# Antibody Fv substitutions against holo-[acyl-carrier-protein] synthase from Zavarzinella

Target sequence: MDAVGLGTEIVECARVRAMIDEHAERFLTRVYTPDEVRYCQTRKNSTEHFAAIWAAKEAVFKALRVAGRGGAPWAQIEVEYRDDAPRVKVRGTIRQRMVEAGVGSILLTTAFSRHYATATAVALRAGAG

Starting Fv, with heavy (HC) and light (LC) chains each numbered sequentially: VH: EVKLVESEGGLVQPGSSMKFSCTASGFTSEYSIDAWVRQVPGKGLEWVANINSDGKHTDYLDSLKSRFIISRDNAKNILYLQMSSLKSEDTATYYCARITVSPKRYYWGQGTTLTVSS VL: DIVMTQSQKFMSTSVGDRVSVTCKASQNIDSVLAWYQQKPGQSPKALIYSASKRLSGVPDRFTGSGSGTDFTLTINNVQSEDLAYFCQQYYSSPYTFGGGTKLEIK

All structures and effects described here were predicted by computation, and none was confirmed by experiment.

## Step 1: HC I33N and LC Y91R

With HC I33N and LC Y91R, the Fv ranked far worse than the start. HC I33 had rested against target Q41, while LC Y91 had hydrogen bonded to target E48 and the backbone of R114. The variant could not be placed reliably. An arginine beside target R114 may have been repelled, but either substitution could have been responsible.

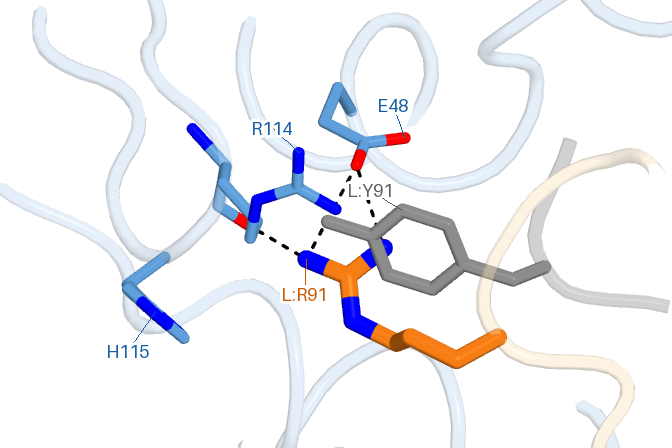
LC Y91R near target E48, R114 and H115, with the old side chain gray, the new one orange and target residues blue. Dashes in these pictures mark polar contacts in a single prediction; the text goes by what most predictions agree on, which may be fewer bonds.

## Step 2: LC S50K and LC Y91F

Computed binding went down with LC S50K and LC Y91F. Phenylalanine kept the ring of LC Y91 but lacked its hydrogen-bonding hydroxyl. Lysine replaced a small serine that had bonded to target D21, and although its charge suited that acid, no dependable pose emerged. The two effects could not be separated.

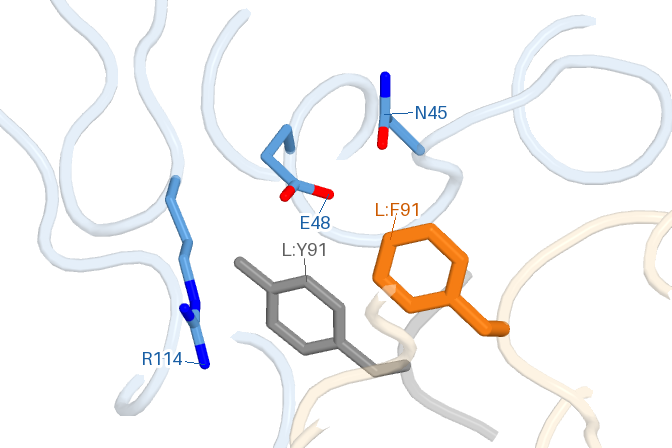
LC Y91F with target N45, E48 and R114.

## Step 3: HC Y31R and LC S50L

The pair HC Y31R and LC S50L ranked far worse, so the start remained the best design so far. HC Y31, in CDR-H1, had lain across target E25, T29, P34 and V37, and the variant's placement was uncertain. A charged side chain may have suited that partly nonpolar patch poorly, though leucine also removed the hydroxyl that LC S50 had offered target D21.

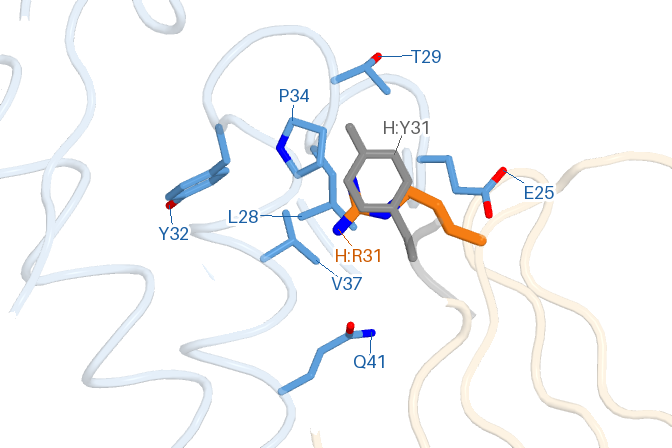
HC Y31R laid onto the earlier design's pose, with target E25, L28, T29, Y32, P34, V37 and Q41.

## Step 4: LC S93W

LC S93W ranked better and was carried forward. The serine in CDR-L3 had only grazed target R43 and K44. Tryptophan lay against T42 and R43, and its backbone hydrogen bonded to that of R43. The broad ring probably covered surface that serine could not reach. The design improved even though HC D54 lost its salt bridge to target R38 and came close to the like-charged D35.

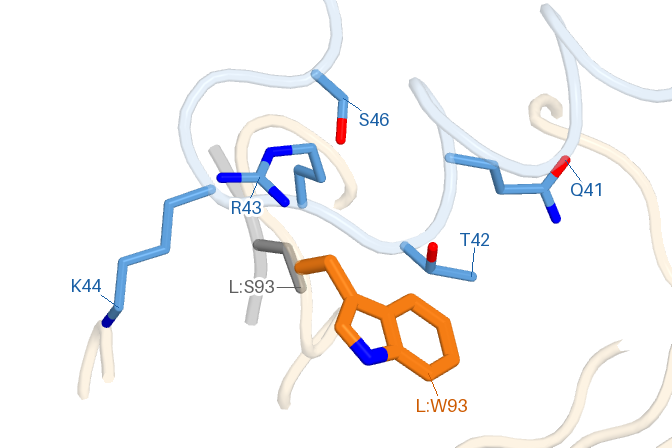
LC S93W with target Q41, T42, R43, K44 and S46.

## Step 5: LC Y49F

LC Y49F left computed binding about level and was not kept. In the best design so far, this framework tyrosine made only slight contact with target D21 and E22. Phenylalanine settled against D21, suggesting that the hydroxyl had contributed little.

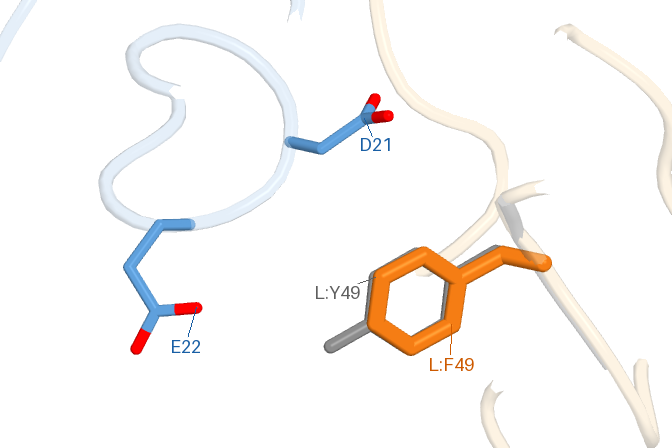
LC Y49F with target D21 and E22.

## Step 6: LC S92Y

The ranking hardly moved with LC S92Y, and serine stayed. It had hydrogen bonded to the backbone of target N45, whereas tyrosine leaned on K44 and N45 and bonded to N45 and E48. Meanwhile, LC Y91 lost its own bond to target E48, and LC N28 lost its backbone bond to R114. The gains and losses may have cancelled.

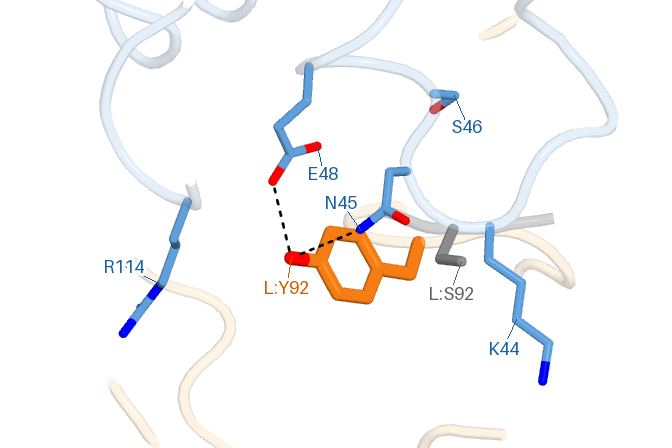
LC S92Y with target K44, N45, S46, E48 and R114.

## Step 7: LC V32I

LC V32I ranked about the same and was set aside. Both valine and isoleucine at this CDR-L1 position sat against target R17. The extra carbon reached no new partner, and small contact gains elsewhere brought no clear benefit.

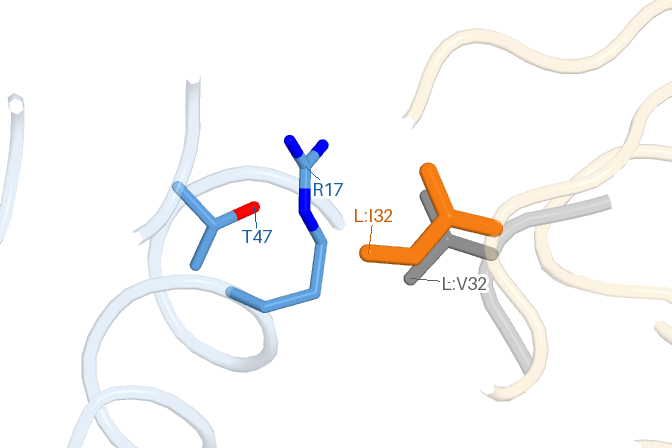
LC V32I with target R17 and T47.

## Step 8: HC T58N and LC N28G

Together, HC T58N and LC N28G made little difference to computed binding, and neither was retained. HC T58 had only brushed target R38, and asparagine found no lasting partner. LC N28 had lain against target R114 and hydrogen bonded to it, while glycine scarcely reached it. Those bonds therefore appeared dispensable, perhaps because water competes well for an exposed arginine.

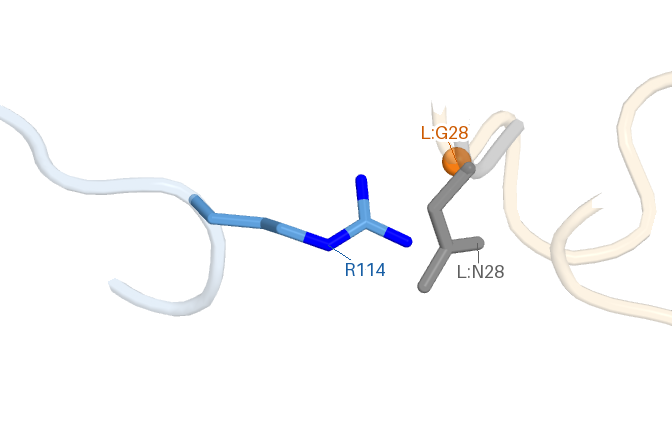
LC N28G with target R114.

## Step 9: HC Y31M and LC I29F

The variant with HC Y31M and LC I29F ranked level with the best design so far and was not adopted. Methionine gave up the tyrosine's hydrogen bond to the backbone of target Y32 and its contact with L28, but still covered T29, T33, P34 and V37 and added E25. This suggested that nonpolar bulk mattered more than the hydroxyl. At LC 29, both side chains stayed at the fringe of target R114.

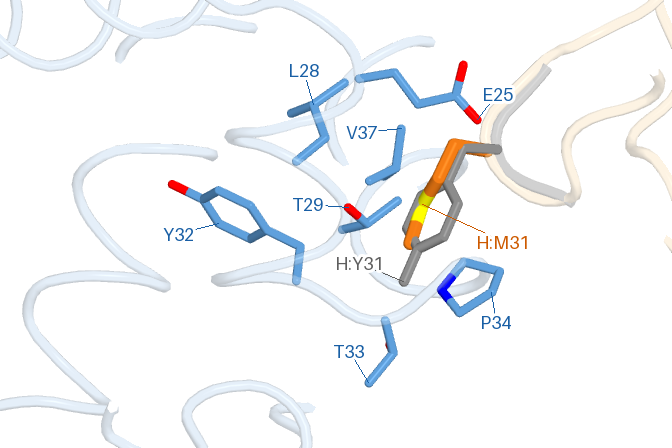
HC Y31M with target E25, L28, T29, Y32, T33, P34 and V37.

## Step 10: LC D30Q

Computed binding held steady with LC D30Q, which was not kept. The aspartate's salt bridge to target R114 gave way to a hydrogen bond from glutamine to that residue's backbone. A neutral polar group seemed to serve as well as a negative charge here.

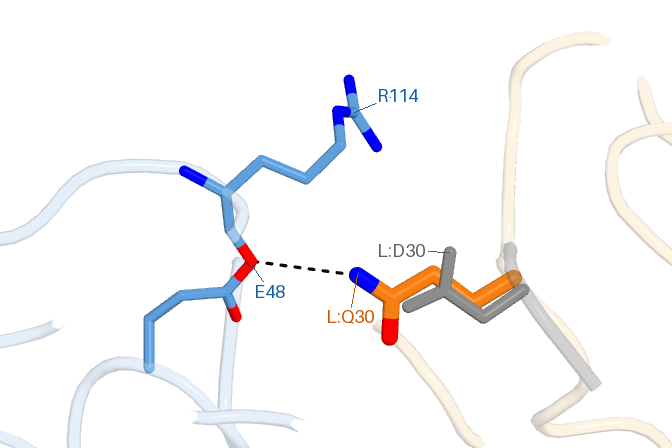
LC D30Q with target E48 and R114.

## Step 11: LC D30N and LC V32Y

Computed binding went up with LC D30N and LC V32Y, and both joined LC S93W in the best design so far. Asparagine replaced the salt bridge to target R114 with a hydrogen bond. Tyrosine kept valine's contact with target R17 and extended to T47. An aromatic face suits arginine's flat, charged end, so the ring may have helped, but neither substitution was tested alone. Nearby, HC S102 gained a hydrogen bond to target D21 as LC S50 lost its own.

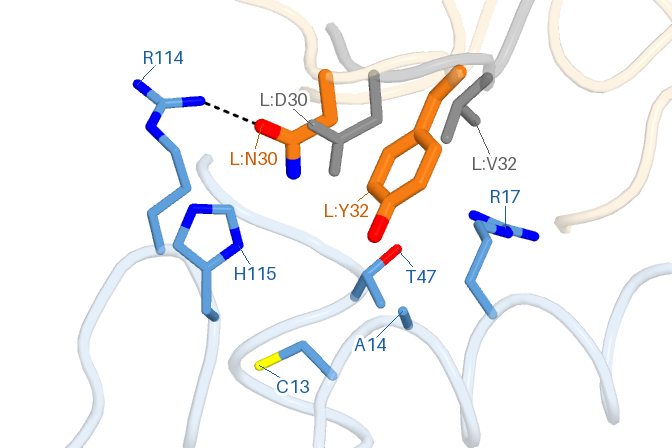
LC V32Y and LC D30N with target C13, A14, R17, T47, R114 and H115.

## Step 12: HC S102G and LC Y90N

HC S102G combined with LC Y90N ranked worse and was dropped. HC S102 had touched target I20 and LC Y90 had rested on target R17, and both had hydrogen bonded to D21. Glycine made only faint contact, while asparagine bonded to R17 instead. Leaving D21 without these donors and thinning the packing on its helix plausibly explained the decline, though each substitution's share was unknown.

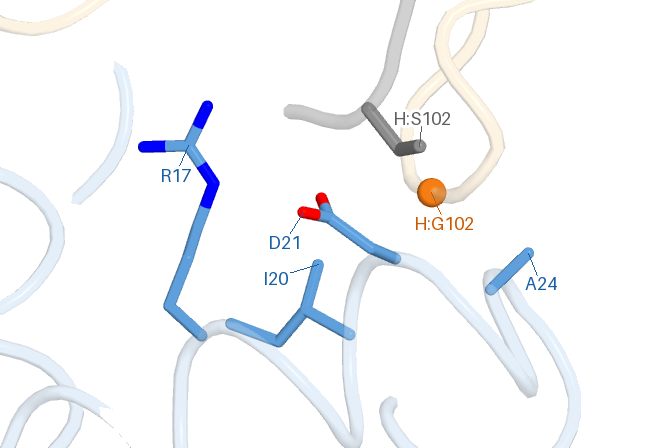
HC S102G with target R17, I20, D21 and A24.

## Step 13: HC E30Q

There was no clear change in rank with HC E30Q, so glutamate stayed. Both side chains lay against target P34. Their similar shape appeared to be enough for this contact, with charge playing little part.

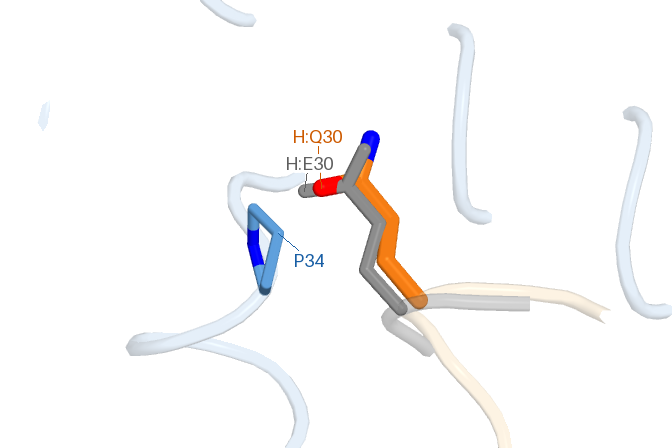
HC E30Q with target P34.

## Step 14: HC T100L

HC T100L ranked better and was added to the best design so far. The threonine in CDR-H3 had contributed a backbone hydrogen bond to target Q41. Leucine instead nestled against target E25 and L28, taking over the L28 contact from HC Y31, while the backbone of HC V101 now bonded to Q41. The longer, nonpolar side chain probably buried more helix surface without leaving Q41 unpartnered.

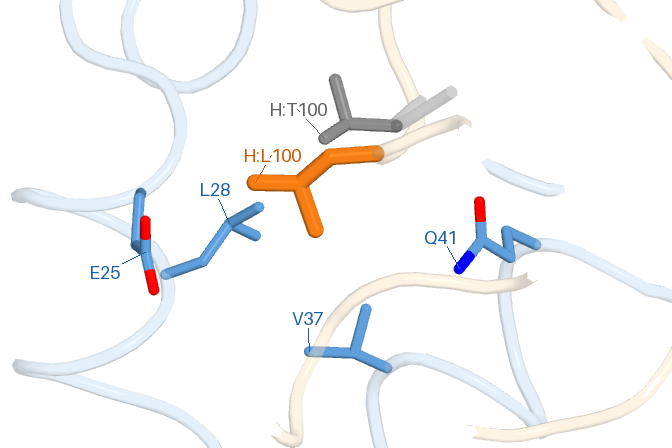
HC T100L with target E25, L28, V37 and Q41.

## Step 15: HC Y31N

Computed binding went down sharply with HC Y31N, and tyrosine was retained. It had spanned target T29, Y32, T33, P34 and V37 and hydrogen bonded to the backbone of Y32. With asparagine, no trustworthy pose was found. This lone substitution showed the position's importance in the predictions. Since methionine had been tolerated in step 9, the likely problem was the loss of a large, mostly nonpolar side chain.

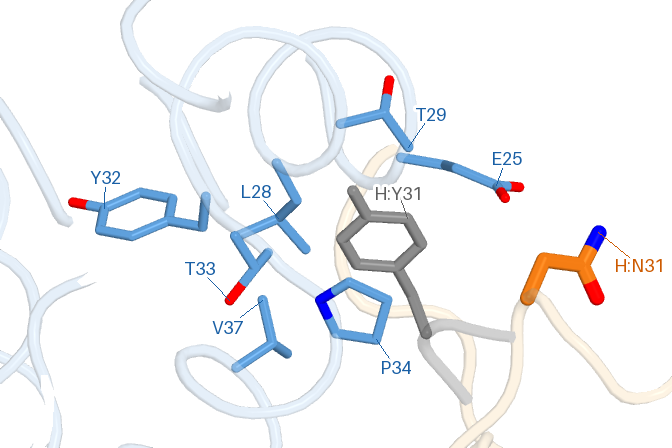
HC Y31N laid onto the earlier design's pose, with target E25, L28, T29, Y32, T33, P34 and V37.

## Step 16: HC E30F and HC K104F

The Fv carrying HC E30F and HC K104F ranked far worse, and both were discarded. HC E30 had touched target P34, and HC K104 had hydrogen bonded to the backbone of target D21. Neither phenylalanine held a stable contact. The pose shifted, and HC Y31 lost its hold on target Y32 and T33. Bulky rings seemed ill suited to at least one of these polar positions.

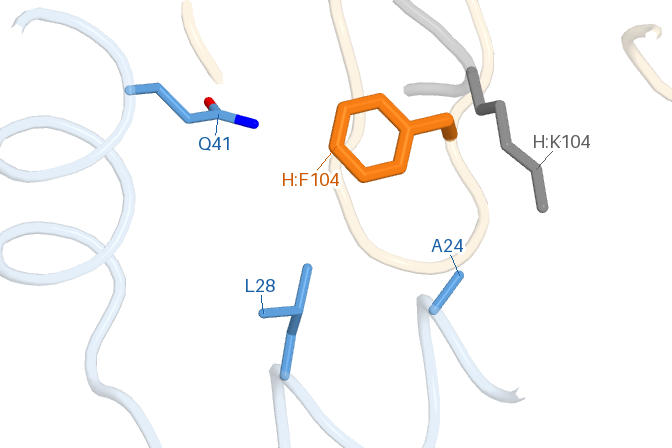
HC K104F with target A24, L28 and Q41, showing the old binder laid onto the new pose.

## The resulting design

The best design overall came from step 14 and carried HC T100L, LC D30N, LC V32Y and LC S93W. It ranked far better than the start, and its interface was predicted with confidence.

Final Fv sequence: VH: EVKLVESEGGLVQPGSSMKFSCTASGFTSEYSIDAWVRQVPGKGLEWVANINSDGKHTDYLDSLKSRFIISRDNAKNILYLQMSSLKSEDTATYYCARILVSPKRYYWGQGTTLTVSS VL: DIVMTQSQKFMSTSVGDRVSVTCKASQNINSYLAWYQQKPGQSPKALIYSASKRLSGVPDRFTGSGSGTDFTLTINNVQSEDLAYFCQQYYSWPYTFGGGTKLEIK

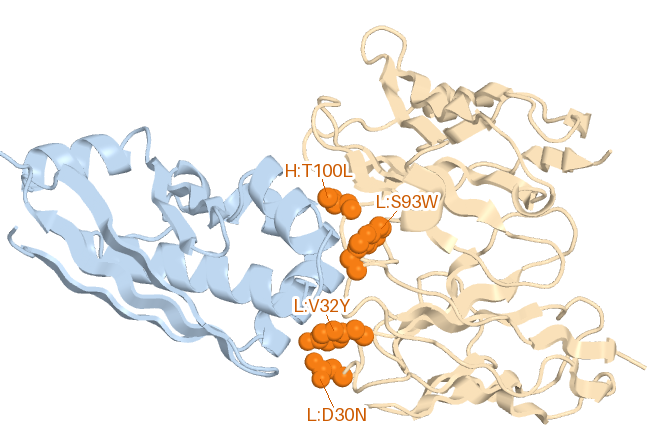
The whole final complex, with the target pale blue, the binder pale orange and side chains that differ from the start as orange spheres.

## What the predictions favored

The predictions favored large, largely nonpolar side chains on the target surface from E25 to V37. HC 31 was central, accepting tyrosine or, in a paired substitution, methionine. Leucine at HC 100 extended that coverage over target E25 and L28. In the light chain, tryptophan at LC 93 suited target T42 and R43, and tyrosine at LC 32, paired with asparagine at LC 30, suited R17 and T47.

Around these, the best design kept hydrogen-bond donors: HC S102 and HC K104 toward target D21, and LC Y91 toward N45 and E48. Variants that replaced these residues ranked worse, as did those replacing HC I33, LC S50 or LC Y90, but all were paired substitutions, so no single residue was shown to be essential. Negative charge at HC 30 or LC 30 seemed optional, and extra bulk at LC 92 added nothing clear.

The clearest thing to avoid was a small polar residue at HC 31. The paired results also argued against arginine at HC 31 or LC 91, larger side chains at LC 50, removing the donors to target D21, and phenylalanines at HC 30 and HC 104 together.